# Single changes in a minibinder against a Copia-like N-terminal domain protein

The target is a retrotransposon Copia-like N-terminal domain-containing protein from Mesangiospermae.

Target sequence: MANTSVPKYQYPANLNVANFVSLKLSSTNYLLWETQVLSLIESQDLLGFVTGDTIPPYTKITDANNTNIIPNPDLAAWTRTDRLVKAWITATISEEALGVVVGLKTSHDVWSALQNAFSQGSQAREFELLLKLQEKKKDSTPLSTISRTSRLYVMG

Starting minibinder sequence: MSEFGRKMGMAKALVLSRLVREYRRAVGREELTEEEQRAVFREAKREMREVRKQIEREAEAAQ

Co-folded model of the target and the binder:
């Protein structure tokens, strides 16, 4: 195959977020929402934008031979990808959460604000602990039983 | 490595999305209760154990 240049940052513009993230963030579903969103972002090797580990390049760089100051093209590429990741996150949040993220510029800042606002619910912490305890016990209720019970409850 | 992480992330995203769809179809509504979300998460963890083994086998075979 012909060798072609590789962009410095991934830009998976054609990915359909709805195929991977089926929940809107709410006060009752943070853990499941978080897992869906992070799984998508991990699948595209873009977690560093969310964690802050993929640090934006300097705004300007110097020409080594002339000391001219020029715009850094890597910053434009970084910003494009960061905007895509931010758009994925914001497409998965409810109207309540939009107020939390108004005016924030980067996907890292948006993620941090949502995490701070929604991850500290006592129900979310209890849910995570219960799942860990259930993993140590082998008496889990199977999916078919839970689905049947839920159908009867909904119908009744 | 990076390739393993990408495959695991893609697989987890698809498994969770499918399970949410299956639960929604079973209960006849879009919003799942906390109990139903716990069931989705437990089943996803179970499925991902087998998926991890498959991804590891494929990575080994590509050597």

All structures and effects on binding described here are computed predictions, not laboratory measurements.

## E34K

E34K, in the binder's second helix, leaves computed binding about level with the starting design, which serves as the baseline. Glu34 has no consistent partner on the target, and the lysine only grazes target Ser122, Gln123 and Glu126. As the pose shifts, binder Arg21 gains a hydrogen bond to the backbone of target Ala18, while binder Arg6 loses contact with target Asp45. The change is not kept.

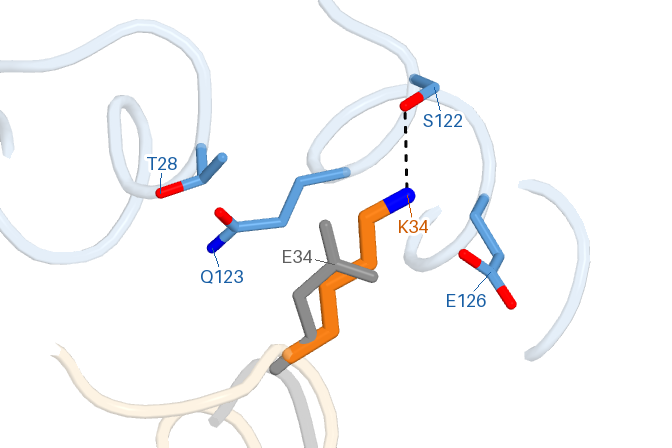
E34K with the old side chain in gray, the new one in orange, and target Thr28, Ser122, Gln123 and Glu126 in blue. The close-ups each come from a single predicted structure, whose polar contacts are dashed; some don't hold up in repeat predictions, and the text doesn't count them.

## G9H

With G9H, in the first helix, computed binding goes up sharply. Gly9, lacking a side chain, only skims target Ser39, Glu42 and Ser43. In an adjusted pose, histidine rests against all three and hydrogen-bonds to Glu42. The imidazole ring probably helps by filling empty space with a group suited to this polar stretch of target helix. This design becomes the baseline.

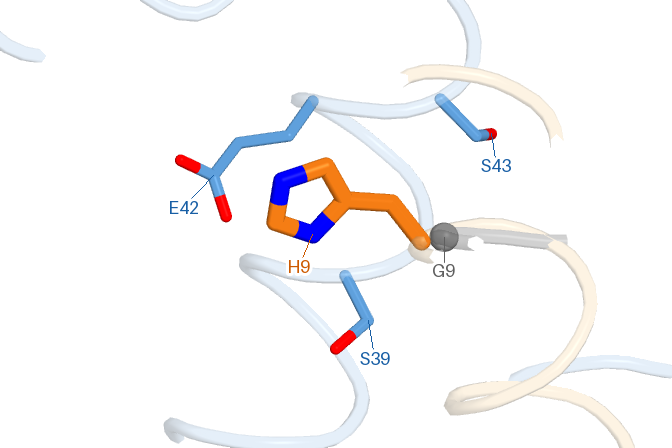
G9H beside target Ser39, Glu42 and Ser43, with the old binder superimposed on the new pose.

## A26V

A26V, further along the first helix, is predicted to be harmless, with no clear benefit. Valine reaches target Met155 where alanine has no lasting contact, and binder Leu14 adds a contact with target Asn19. Extra contact alone evidently does not ensure a better ranking, and the baseline keeps Ala26.

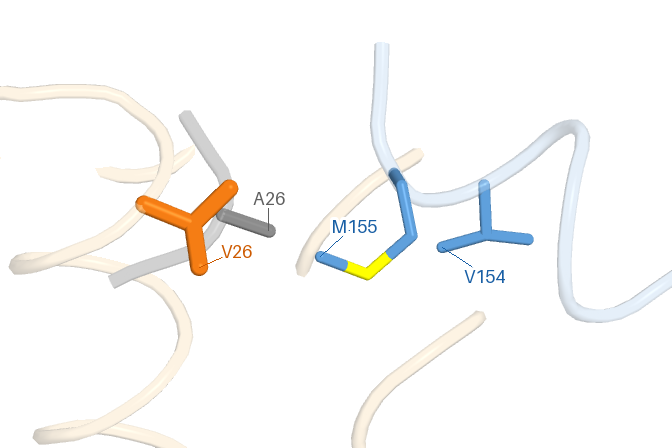
A26V with target Val154 and Met155.

## R38D

The design carrying R38D in the second helix ranks far worse. Neither arginine nor aspartate engages the target consistently, so direct contacts do not explain the loss, although the pose moves. The charge reversal or aspartate's low helix propensity may contribute. Arg38 stays.

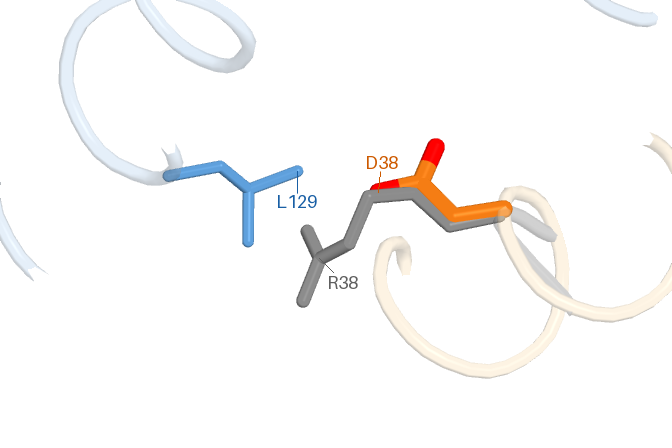
R38D and target Leu129, with the old binder overlaid on the new pose.

## L14K

L14K, in the first helix, is predicted to destabilize the complex severely. Leucine and lysine both lie against target Phe20, so the contact survives but its chemistry differs. A compact, branched hydrocarbon probably fits that aromatic ring better than a flexible chain ending in a charge. The baseline retains Leu14.

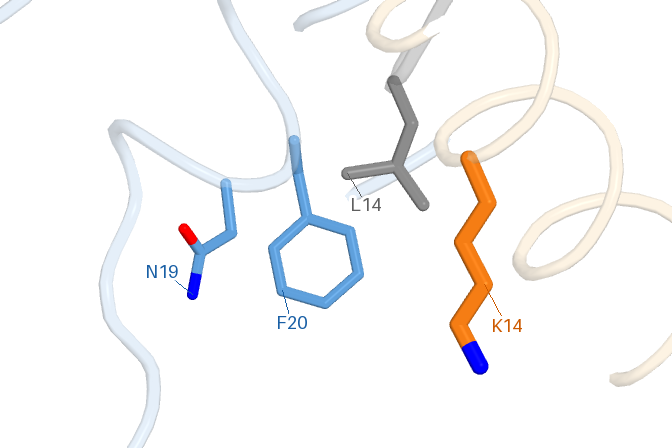
L14K next to target Asn19 and Phe20.

## S17K

Computed binding goes down steeply with S17K in the first helix. Ser17 touches target Phe20, hydrogen-bonds to the backbone of target Asn19, and uses its own backbone to bond with target Ser22. Lysine lies against Asn19 and Phe20 but makes neither bond. The binder shifts, separating its His9 from target Ser39 and its Val20 from target Ser22 and Leu23. The site appears too tight for a long side chain, and the change is dropped.

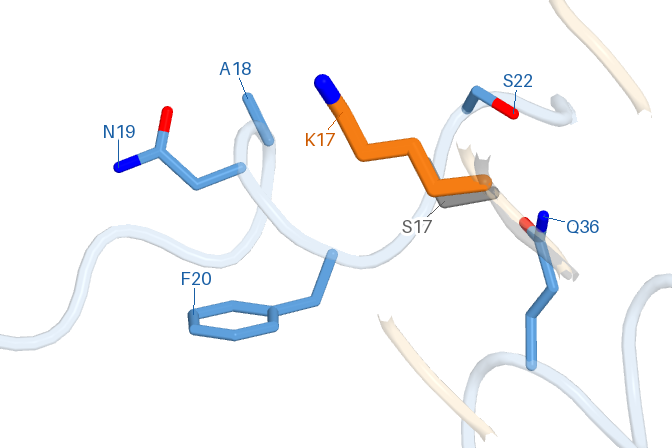
S17K among target Ala18, Asn19, Phe20, Ser22 and Gln36, with the old binder aligned to the new pose.

## R46D

R46D, in the second helix, ranks about the same as the baseline. The pose moves, but neither residue holds a contact with the target. The substitution that is costly at binder position 38 is thus tolerated here, suggesting that net charge alone does not explain that loss. Arg46 remains.

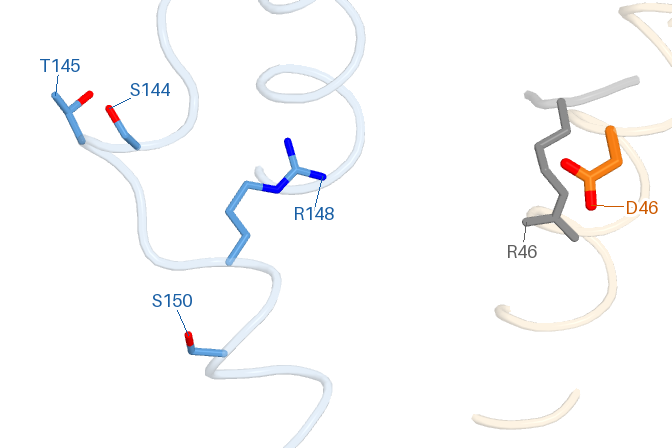
R46D with target Ser144, Thr145, Arg148 and Ser150.

## F41L

With F41L in its second helix, the binder is predicted to bind worse. Leucine meets the same target residues as phenylalanine: Leu31, Leu32 and Thr35. However, the pose changes, and binder His9 loses target Ser39 while binder Val20 loses target Leu23. The broader aromatic ring may cover this largely nonpolar patch more fully and help position the first helix. Phe41 is retained.

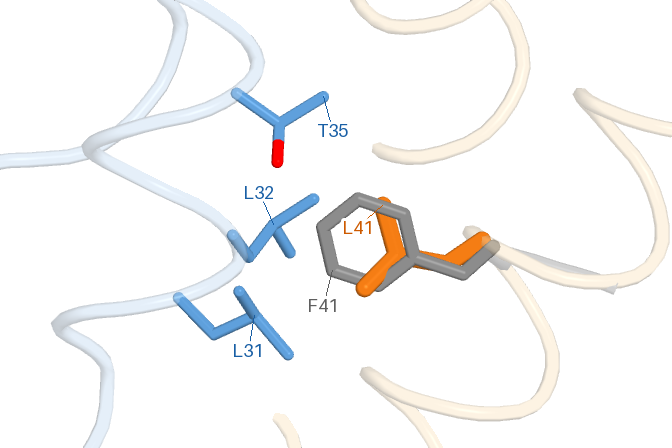
F41L against target Leu31, Leu32 and Thr35, with the old binder superimposed on the new pose.

## R42K

R42K has essentially no effect on computed binding. This second-helix change preserves the positive charge, and although the binder repositions, neither side chain finds a stable partner on the target. It is not carried forward.

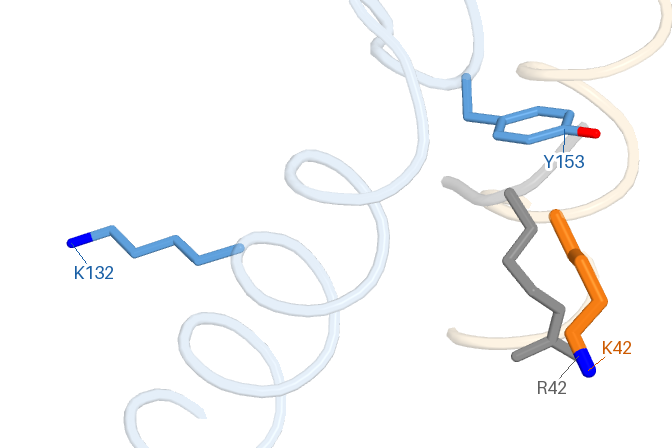
R42K with target Lys132 and Tyr153.

## Y23W

Y23W, in the first helix, is predicted to be neutral. Tyr23 touches target Leu143 in the starting design but has no persistent contact in the current baseline, and the larger tryptophan ring establishes none. The tyrosine stays.

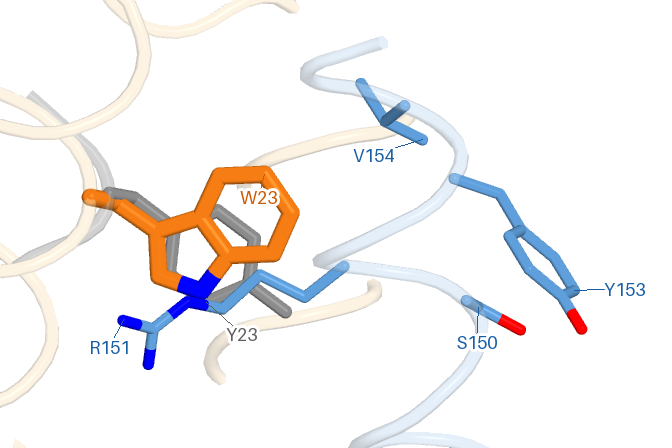
Y23W with target Ser150, Arg151, Tyr153 and Val154.

## E35D

The E35D design ranks on a par with the baseline. The change shortens an acidic side chain in the second helix by one methylene group, and neither version engages the target reliably. The binder keeps Glu35.

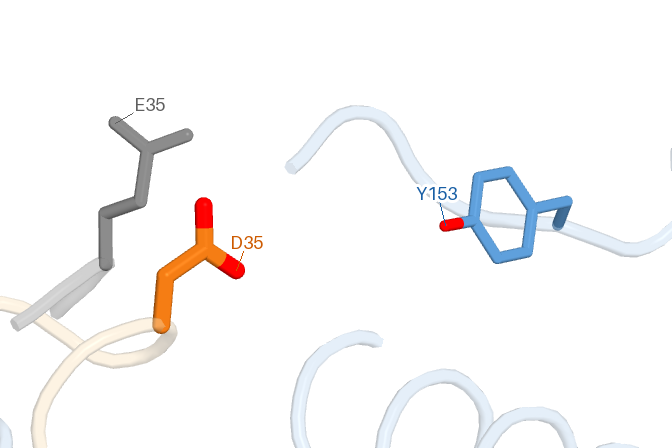
E35D with target Tyr153.

## L14W

L14W is predicted to be very harmful. Tryptophan still sits against target Phe20, as leucine does, but the binder's pose is displaced. Hydrophobicity alone therefore seems insufficient at this first-helix site. Taken with L14K, the result suggests a preference for leucine's size and shape as well as its nonpolar character. The change is discarded.

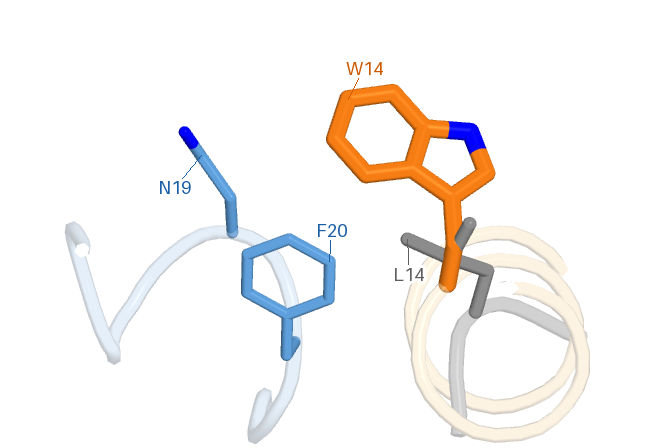
L14W next to target Asn19 and Phe20.

## F41E

F41E makes computed binding go down drastically. Phe41 covers target Leu31, Leu32 and Thr35, whereas the glutamate design cannot be placed reliably on the target, so its contacts are unknown. Burying a carboxylate against leucines would be expected to be costly. Both this result and the milder loss with F41L fit a need for a large nonpolar group, and Phe41 stays.

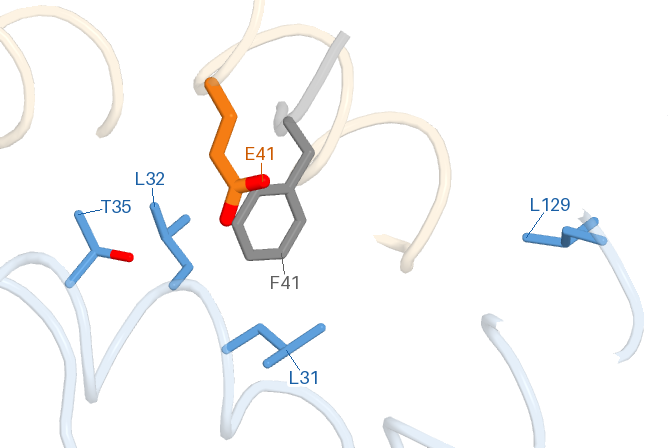
F41E with target Leu31, Leu32, Thr35 and Leu129.

## R6F

R6F, early in the first helix, ranks far below the baseline. Arginine rests on target Ser43, while phenylalanine lies against target Asp45 instead. Binder His9 and Lys12 both lose target Ser39, although binder Arg21 gains a contact with target Ser22 and a hydrogen bond to the backbone of target Ala18. A nonpolar ring probably suits this polar, acidic region less well than a positive side chain. Arg6 is kept.

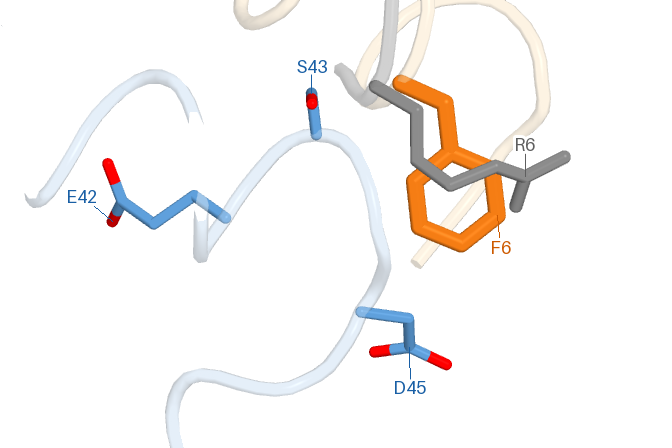
R6F beside target Glu42, Ser43 and Asp45.

## E36Q

Computed binding holds roughly steady with E36Q. The change removes a negative charge from the second helix and the pose shifts, but neither glutamate nor glutamine makes a sustained contact with the target. The baseline is unchanged.

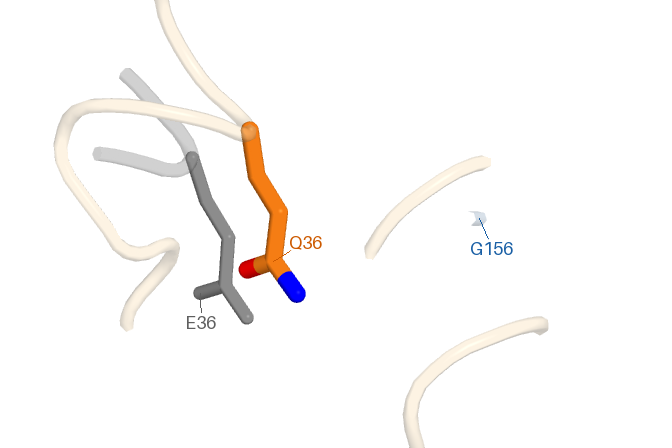
E36Q with target Gly156.

## V20T

V20T, in the first helix, is predicted to stabilize the complex. Valine sits against target Ser22, Leu23 and Leu32, and threonine trades those contacts for a hydrogen bond to target Gln36. The backbone of binder Leu16 also bonds to that glutamine, while binder Arg21 now touches target Ser22 and bonds to the backbone of target Ala18. Threonine supplies a hydroxyl at nearly the size of valine, which plausibly allows these polar interactions without crowding. This design, which also carries G9H, becomes the baseline.

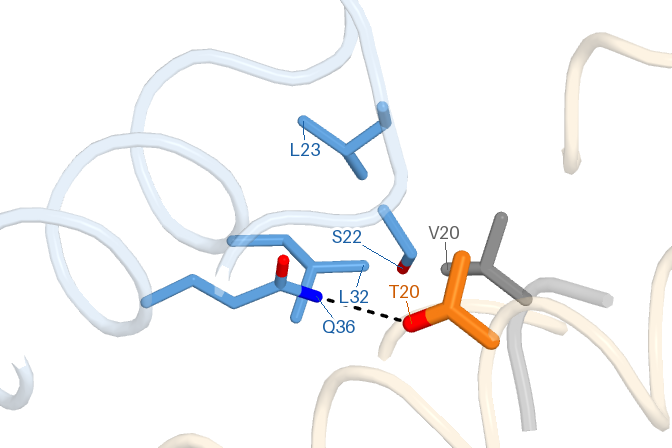
V20T among target Ser22, Leu23, Leu32 and Gln36.

## L14F

The L14F design is predicted to bind worse than the new baseline. Leu14 now contacts both Asn19 and Phe20 of the target, and phenylalanine keeps only Phe20. A new contact between binder Ala13 and target Leu40 and a salt bridge between binder Glu34 and target Arg125 do not compensate. As with tryptophan, a rigid ring seems to fit less well than leucine, which is retained.

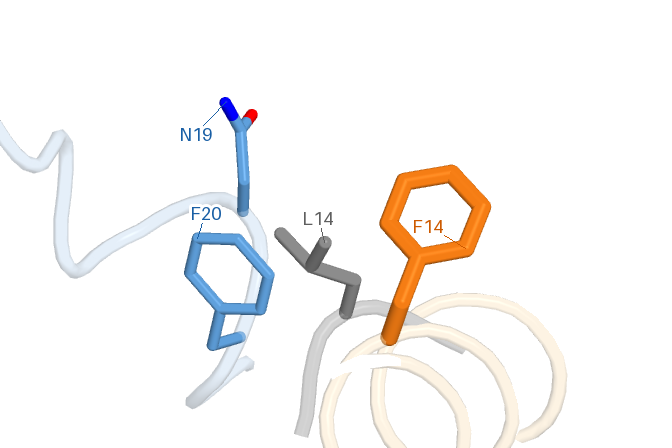
L14F next to target Asn19 and Phe20.

## A39M

A39M, in the second helix, is predicted to be strongly destabilizing to the complex. Ala39 has no regular contact with the target, and the methionine design yields no dependable pose, so contacts offer no explanation. The longer side chain might disturb the packing of the binder's own helices. The change is rejected.

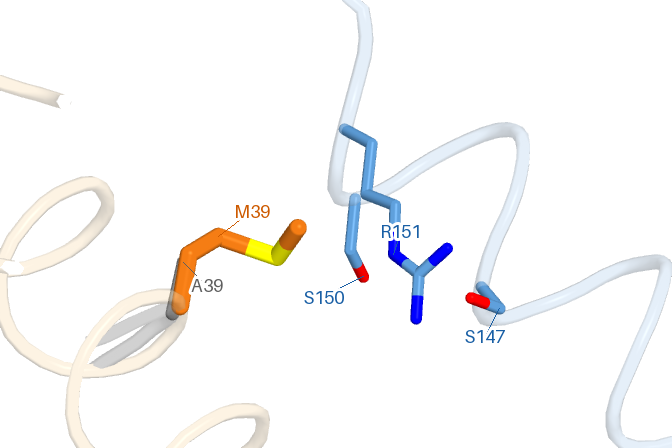
A39M with target Ser147, Ser150 and Arg151, the variant overlaid on the earlier design's pose.

## Final design

The best design combines G9H and V20T. It ranks far better than the starting design, and its interface is predicted with confidence.

Final minibinder sequence: MSEFGRKMHMAKALVLSRLTREYRRAVGREELTEEEQRAVFREAKREMREVRKQIEREAEAAQ

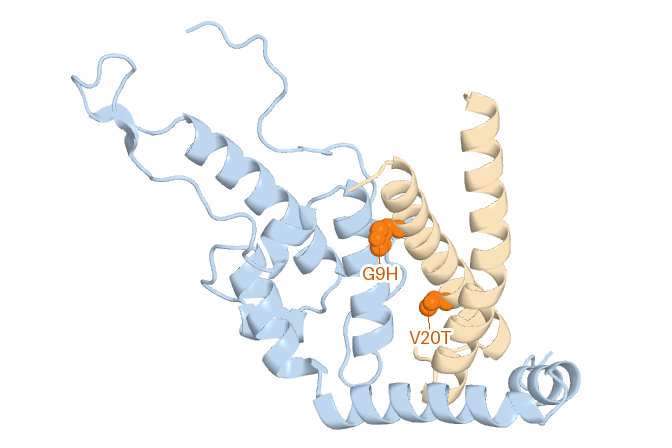
The final complex, with the target in pale blue, the binder in pale orange, and the side chains changed by G9H and V20T as orange spheres.

## What the predictions favor for this target

The binder's first helix carries most of the modelled interface, and the predictions favor polar side chains sized to reach specific partners. Binder His9 hydrogen-bonds to target Glu42, binder Thr20 to target Gln36, and the small binder Ser17 to the backbone of target Asn19. Arginine is preferred over phenylalanine at binder position 6, beside target Ser43. Binder Arg21 and Arg24, neither of them varied, add bonds to the target backbone at Ala18 and Ser22.

Two nonpolar sites complete the fit. Target Phe20 is flanked by binder Met10, Ala13 and Leu14, with leucine favored at position 14 over lysine, tryptophan and phenylalanine. On the second helix, binder position 41 favors a large aromatic ring against target Leu31, Leu32, Thr35 and, in the final complex, Phe127. Nearby, binder Gln37 bonds to the backbone of target Thr28, and binder Arg38 also reaches Phe127.

The predictions argue against charge at binder positions 14 and 41, aromatic rings at 6 and 14, a smaller side chain at 41 and a long one at 17. They also favor leaving binder Arg38 and Ala39 in place, for reasons that remain uncertain. The other changes at positions without a consistent target contact bring no computed gain.